Nanobody mutants against the PUA domain of tRNA-guanine(15) transglycosylase

The target is the PUA domain of tRNA-guanine(15) transglycosylase from Methanococcus vannielii.

Target sequence: KYRVIVDKSVEEFARAGKSVYSKFVINCDKELRPFEEVLVVNENDDLLAYGTNLLNSQELMEFDYGVAVNIRGGLK

Starting nanobody (numbered sequentially, as is the target): EVQLVESGGGLVQPGRSLTLSCAASGFTSRLNAMGWYRQAPGKQRELVAAIHEGETSYADSVKGRFTISRDNAKNSIYLQMNSLRPEDTALYYCAALDIETGQAYWGQGTQVTVSS

A model of the two together, with the target as the first chain:
Amino acid sequence: KYRVIVDKSVEEFARAGKSVYSKFVINCDKELRPFEEVLVVNENDDLLAYGTNLLNSQELMEFDYGVAVNIRGGLK
Amino acid sequence: EVQLVESGGGLVQPGRSLTLSCAASGFTSRLNAMGWYRQAPGKQRELVAAIHEGETSYADSVKGRFTISRDNAKNSIYLQMNSLRPEDTALYYCAALDIETGQAYWGQGTQVTVSS
Repeated sequence: KYRVIVDKSVEEFARAGKSVYSKFVINCDKELRPFEEVLVVNENDDLLAYGTNLLNSQELMEFDYGVAVNIRGGLK
Repeated sequence: EVQLVESGGGLVQPGRSLTLSCAASGFTSRLNAMGWYRQAPGKQRELVAAIHEGETSYADSVKGRFTISRDNAKNSIYLQMNSLRPEDTALYYCAALDIETGQAYWGQGTQVTVSS
């Protein structure tokens, strides 16, 4: 599955099932597209959550507004 | 606040073509990517095609046969379905993503039945 890597500052939010904004995305897999199921991970590749991706890979890295991933479930 | 209305479904013979339409209305300025899903009886809903900023993607089962397109002036997307097969039989849903909330909007679906 494709991965979206988020900043440590939002790790607890993601695990709690709250949606992740694009400004907190620090990296992502290449060739991501909207509507894809993605895993949300931290820099150590620990799984935080999963959900529906809203942005392509370029937008995930460049946007500082809007939702990046709509979380459907968080993992403790 | 946003409504999606699908149309164009019907009963068609294998090998024939059908065009689905989806019109978005309401507060559409926040809509991001749009796409088509389908769900056959007893199966999980699957993404068929998506379009965002002119880029398109397709499920492997429909590549080369289906084409998604978007008319931003009409807030509409279309799905041209060629060379239809019985396994394409499903309820087809339009979906759109709201960039501010992260929520998807869904239409009520339009039935496509491919049968002799």

All structures and binding effects described here come from computation, not from measurement.

1. Mutating binder His52 to Phe, in CDR2, is predicted to make the nanobody bind less avidly than the starting design. His52 rests against target Pro34 and Glu59 and hydrogen-bonds to Glu59. Phe keeps a flat ring but has no donor for that carboxylate, which may explain why the mutant cannot be placed reliably on the target. The starting design remains the current lead.

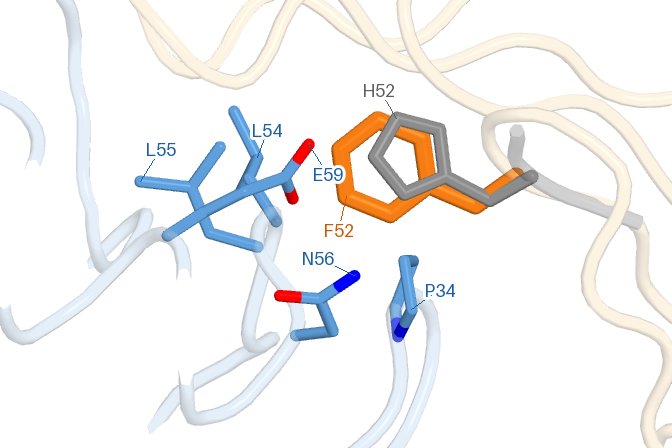
His52 to Phe, laid onto the starting pose, with the old side chain in gray, the new one in orange and target residues, including Pro34, Asn56 and Glu59, in blue. Dashes in these pictures mark polar contacts in a single prediction; some don't hold up in repeat predictions, and the text doesn't count them.

2. When Ala33 to Val (CDR1) and Gln103 to Glu (CDR3) are introduced into the current lead, predicted binding declines. Ala33 sits against target Pro34 and Phe35, while Gln103 only grazes target Asn70. The mutant has no dependable pose. A branched Val could crowd the two target rings, but the effects of the mutations cannot be separated, and the pair is dropped.

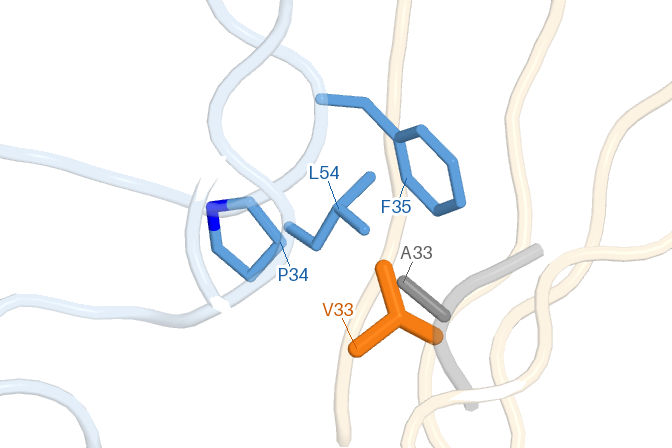
Ala33 to Val, with target Pro34, Phe35 and Leu54.

3. The Leu97 to Ile mutant, modelled with the target, is seemingly a weaker binder than the current lead. Leu97, in CDR3, makes hydrophobic contact with target Phe35 and Leu54. Ile has the same volume but branches nearer the backbone, so shape probably matters here, although the mutant's placement is too uncertain to confirm it. Leu97 stays.

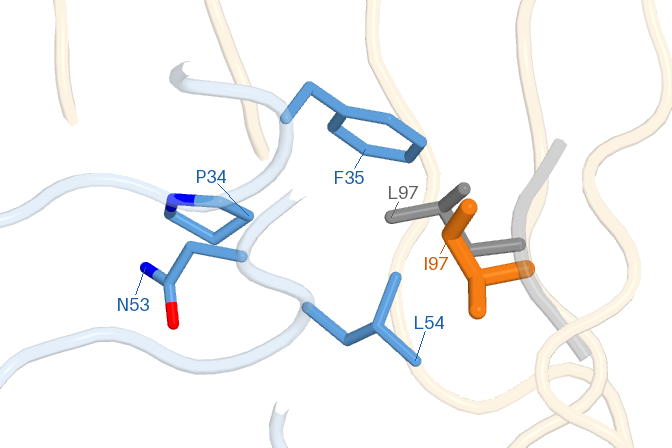
Leu97 to Ile, with target Pro34, Phe35, Asn53 and Leu54.

4. Computed affinity after Asp98 to Ser and Gln103 to Glu, both in CDR3, stands above that of the current lead. Before and after, binder position 98 only brushes target Leu54, and position 103 only brushes target Asn70. The visible gain is at binder Ile99, which now also packs against target Leu54. Moving a negative charge along the loop may let it settle differently, but neither mutation can be credited alone. Both are carried forward in the new lead.

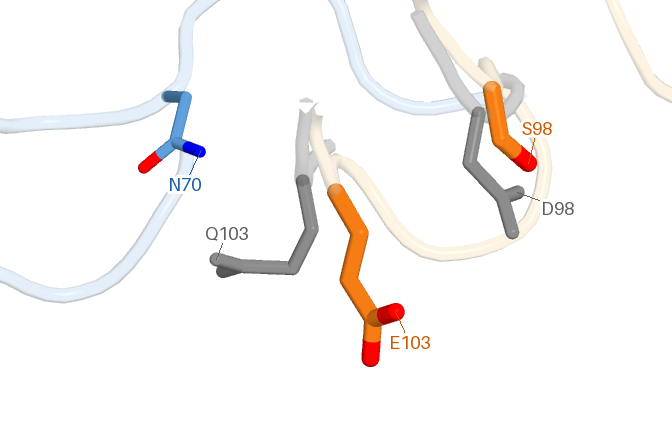
Asp98 to Ser and Gln103 to Glu, with target Asn70.

5. In silico, the affinity of the Ala95 to Lys mutant declines steeply relative to the current lead. Ala95, at the base of CDR3, is one of several binder residues surrounding target Phe35. No convincing complex emerges with Lys, whose long, charged side chain probably fits poorly in this nonpolar pocket. The lead is unchanged.

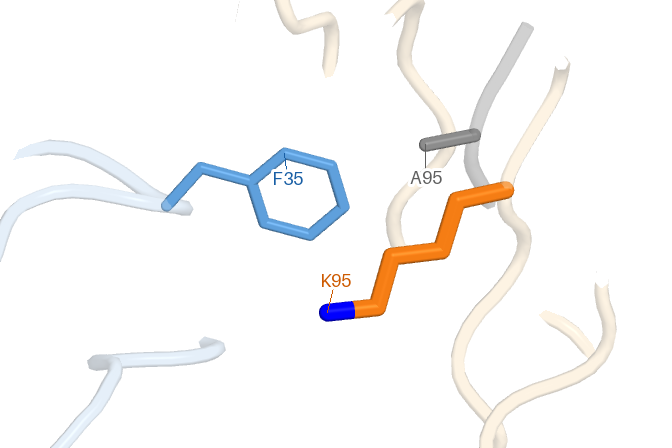
Ala95 to Lys, with target Phe35.

6. It would seem that Glu55 to Asp (CDR2) with Leu97 to Val (CDR3) leaves predicted affinity much lower. In the current lead, Glu55 makes only glancing contact with target Arg33, whereas Leu97 lies against target Phe35 and Leu54. Both side chains lose a carbon, and Val may fall short of those hydrophobic partners. With two mutations and no reliable pose, the cause stays open. Neither is kept.

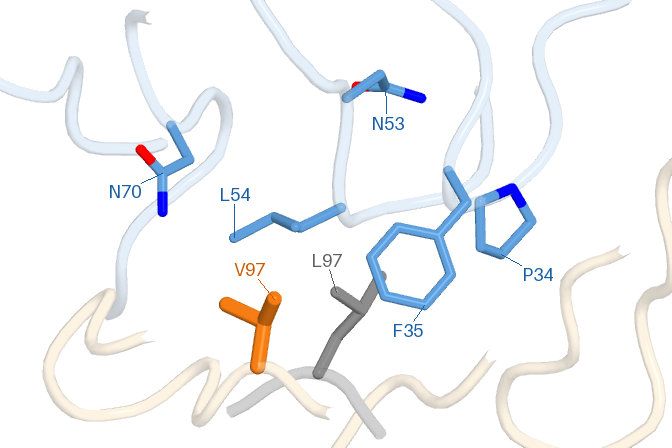
Leu97 to Val, with nearby target residues including Pro34, Phe35 and Leu54.

7. The Ser57 to Trp mutant is expected to bind more avidly than the current lead. In that lead, Ser57 of CDR2 hardly reaches target Arg33, but Trp packs against both Arg33 and Pro34. A broad indole suits an arginine side chain and a proline ring, and the added surface plausibly drives the gain. Elsewhere, binder Ile99 picks up target Gly66, and binder Asn32 loses its hydrogen bond to the backbone of target Leu54. This mutant becomes the current lead.

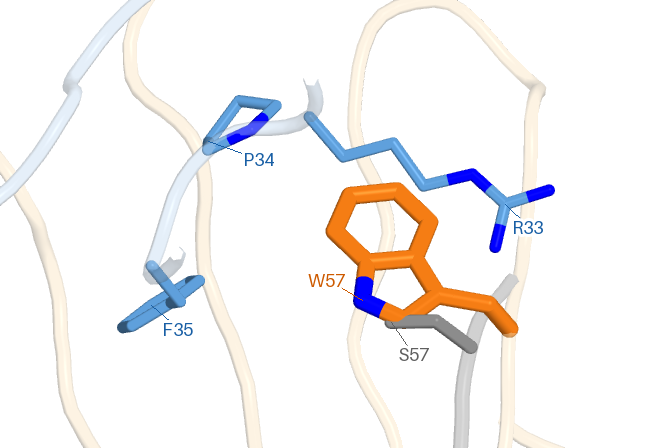
Ser57 to Trp, with target Arg33, Pro34 and Phe35.

8. When His52 to Phe and Glu55 to Asp are introduced into CDR2 of the current lead, modelled binding falls sharply. In the lead, His52 contacts target Pro34, Asn56 and Glu59, still hydrogen-bonding to Glu59, and Glu55 now forms a salt bridge with target Arg33. Phe cannot make the hydrogen bond, and the shorter Asp might strain the bridge, but the mutant gives no trustworthy pose to check. The pair is set aside.

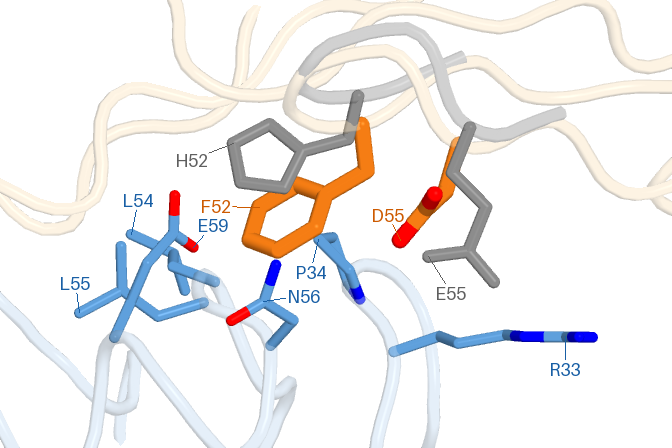
His52 to Phe and Glu55 to Asp, laid onto the lead's pose, with target residues including Arg33, Pro34, Asn56 and Glu59.

9. His52 to Phe alone, modelled in the current lead, seemingly gives a far weaker binder. Again the complex is poorly defined. This mutation is therefore enough for a large loss without Asp55. Together with mutant 1, it suggests that an aromatic ring at binder position 52 cannot stand in for the hydrogen bond to target Glu59. His52 is retained.

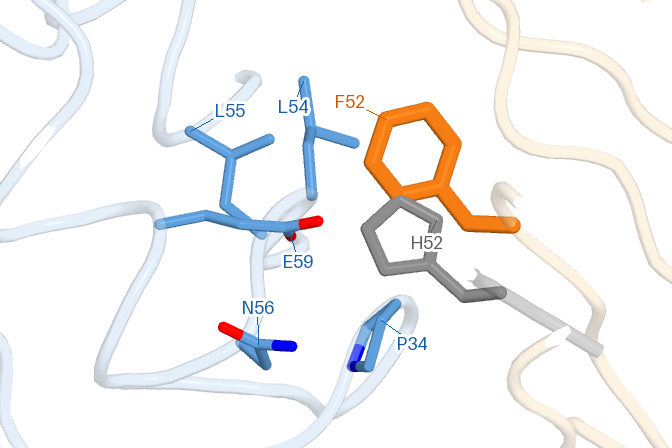
His52 to Phe, with target Pro34, Leu54, Leu55, Asn56 and Glu59.

10. Predicted affinity after Glu55 to Asn stands far below that of the current lead. Asn is shorter and neutral, so it cannot reproduce the salt bridge from binder Glu55 to target Arg33. Loss of the negative charge is a possible cause, though the mutant's own contacts cannot be established. Glu55 stays.

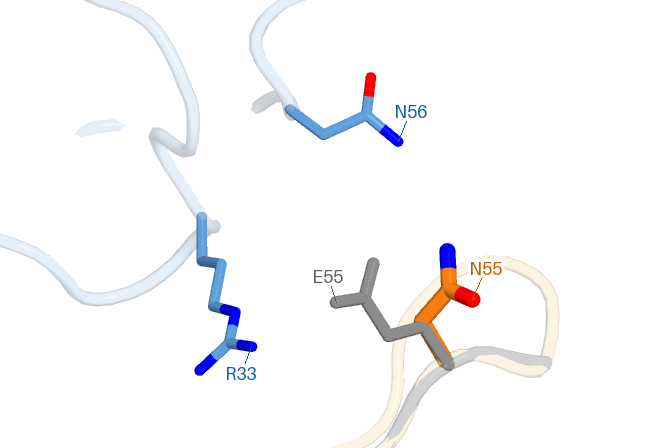
Glu55 to Asn, laid onto the lead's pose, with target Arg33 and Asn56.

11. In silico, the affinity of the Ala50 to Leu mutant drops greatly relative to the current lead. The methyl group of Ala50, in CDR2, meets the ring of target Phe35. Leu is also nonpolar, yet no credible binding mode is found. The larger side chain likely fills space that the target ring needs. The mutation is not kept.

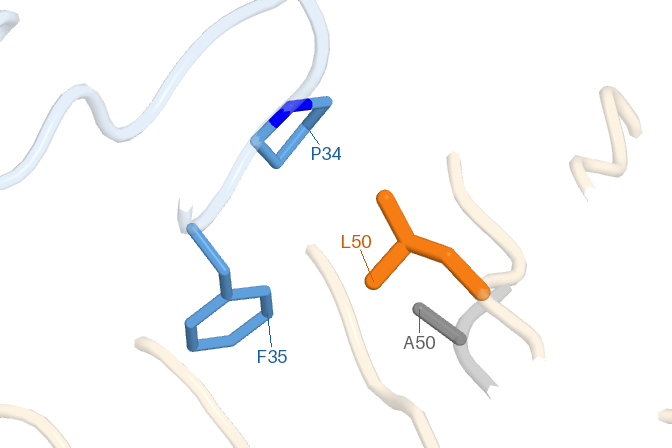
Ala50 to Leu, with target Pro34 and Phe35.

12. It would seem that Leu97 to Gln leaves computed affinity much lower. In the current lead, Leu97 touches target Pro34, Phe35 and Leu54, all nonpolar. Gln yields no settled pose, perhaps because burying an amide among those side chains is costly. Given the Ile result, this position appears to need both the hydrophobicity and the shape of Leu. The lead stands.

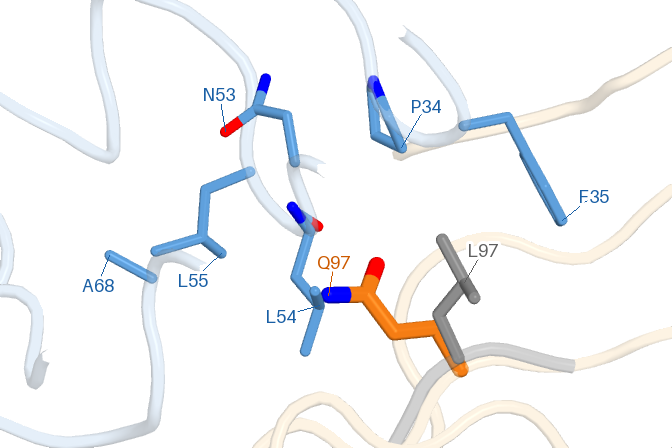
Leu97 to Gln, laid onto the lead's pose, with target residues including Pro34, Phe35 and Leu54.

13. The mutant carrying Ala33 to Ile and Leu97 to Ile is predicted to bind far less avidly than the current lead. Both original residues press against target Pro34 and Phe35, and Leu97 also meets target Leu54. Two beta-branched side chains may crowd this patch, but the mutant cannot be positioned with confidence. Ile97 alone is already unfavorable in mutant 3, so the share due to Ile33 is unknown. Both are dropped.

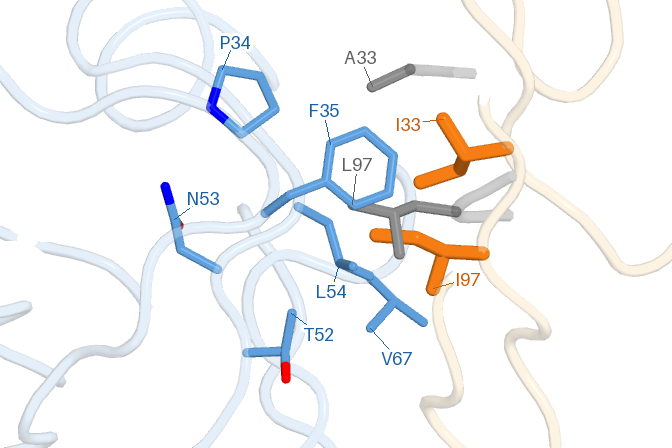
Leu97 to Ile and Ala33 to Ile, with target residues including Pro34, Phe35 and Leu54.

14. When Gly35 to Trp is introduced into CDR1 of the current lead, predicted binding declines severely. Binder Gly35 lies just within reach of target Phe35, and the Trp mutant has no reliable pose. The lack of a side chain probably leaves room for the target ring, room that an indole would take away. Gly35 remains.

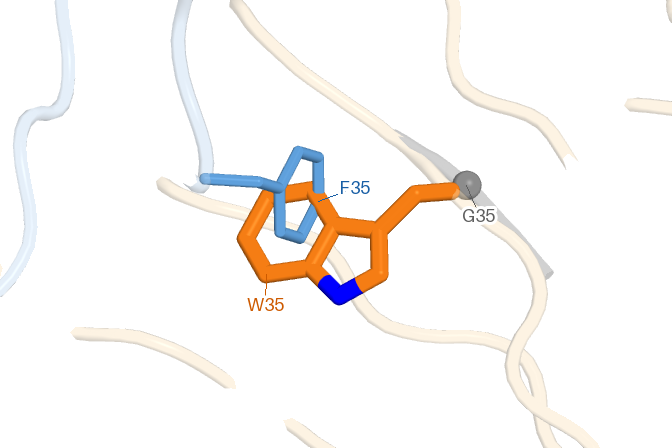
Binder Gly35 to Trp, laid onto the lead's pose, with target Phe35.

15. The Glu53 to Asn mutant, modelled with the target, is seemingly a stronger binder than the current lead. Binder Glu53, in CDR2, holds a negative charge close to that of target Glu59. Asn is neutral and hydrogen-bonds to the same carboxylate, so the gain plausibly comes from trading repulsion for attraction. This mutant becomes the current lead.

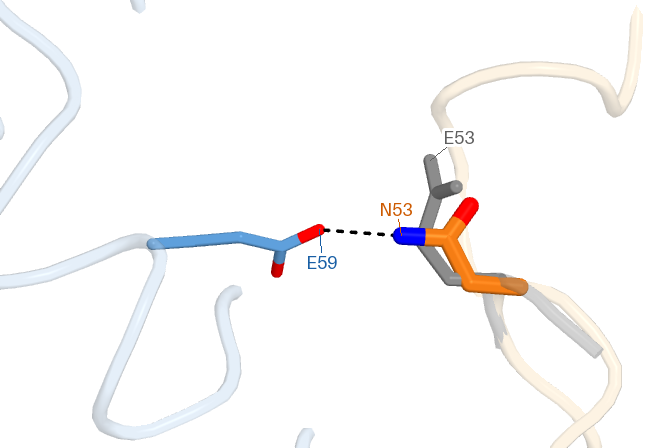
Glu53 to Asn, with target Glu59.

16. Computed affinity after Glu55 to Asn, now alongside binder Asn53, stands far below that of the current lead. Here Glu55 only skims target Asn56, and Asn55 makes no steady target contact. Binder His52 loses its packing against target Glu59, and binder Ile99 loses target Leu54. Since this lead shows no salt bridge from Glu55 to target Arg33, that bridge cannot account for both Asn55 results. An indirect effect on loop shape or overall charge is possible, but the residue's own contacts do not explain the loss. Glu55 is kept.

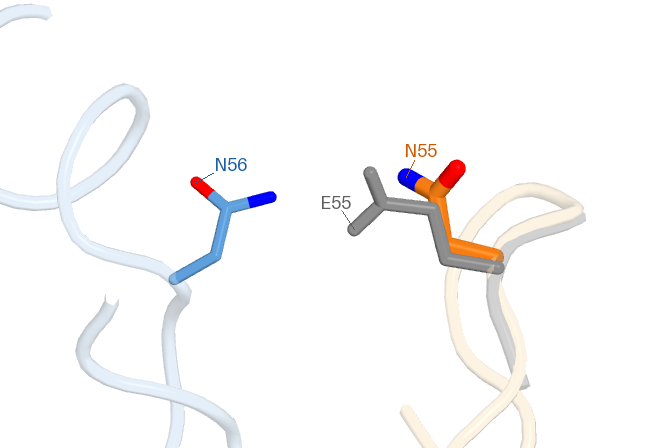
Glu55 to Asn, with target Asn56.

The best design overall is mutant 15, which carries Glu53 to Asn, Ser57 to Trp, Asp98 to Ser and Gln103 to Glu. It is predicted to bind far better than the starting nanobody, with moderate confidence in the modelled interface.

Final sequence: EVQLVESGGGLVQPGRSLTLSCAASGFTSRLNAMGWYRQAPGKQRELVAAIHNGETWYADSVKGRFTISRDNAKNSIYLQMNSLRPEDTALYYCAALSIETGEAYWGQGTQVTVSS

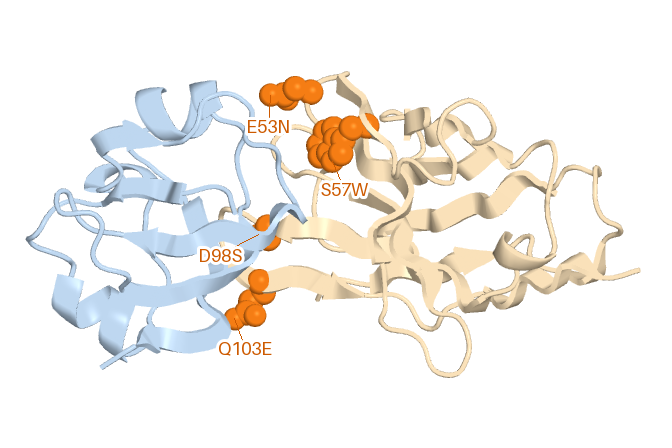
The whole final complex, with the target in pale blue, the binder in pale orange and the side chains that differ from the start as orange spheres.

The predictions favor a binder that encloses target Phe35 in a largely nonpolar pocket, built here from Ala33, Ala50, Ala95 and Leu97 with framework Tyr37 and Leu47. Binder positions 35, 50 and 95 do best left small. The same may hold for 33, though it is never mutated alone. Position 97 favors Leu over a beta-branched or polar side chain. Further along CDR3, Ile99 covers target Leu54, Leu55, Tyr65 and Gly66, and the backbones of Ile99 and Gly102 hydrogen-bond to target Val67 and Asn70, respectively. Ser98 and Glu103 are supported only as a pair.

In CDR2, the predictions favor hydrogen-bond donors facing target Glu59, namely His52 and Asn53, and a large aromatic, Trp57, over target Arg33 and Pro34. They also favor Glu over Asn at binder position 55, for reasons that remain unclear. They argue against added bulk or charge around target Phe35, Phe in place of binder His52, and an acidic side chain beside target Glu59.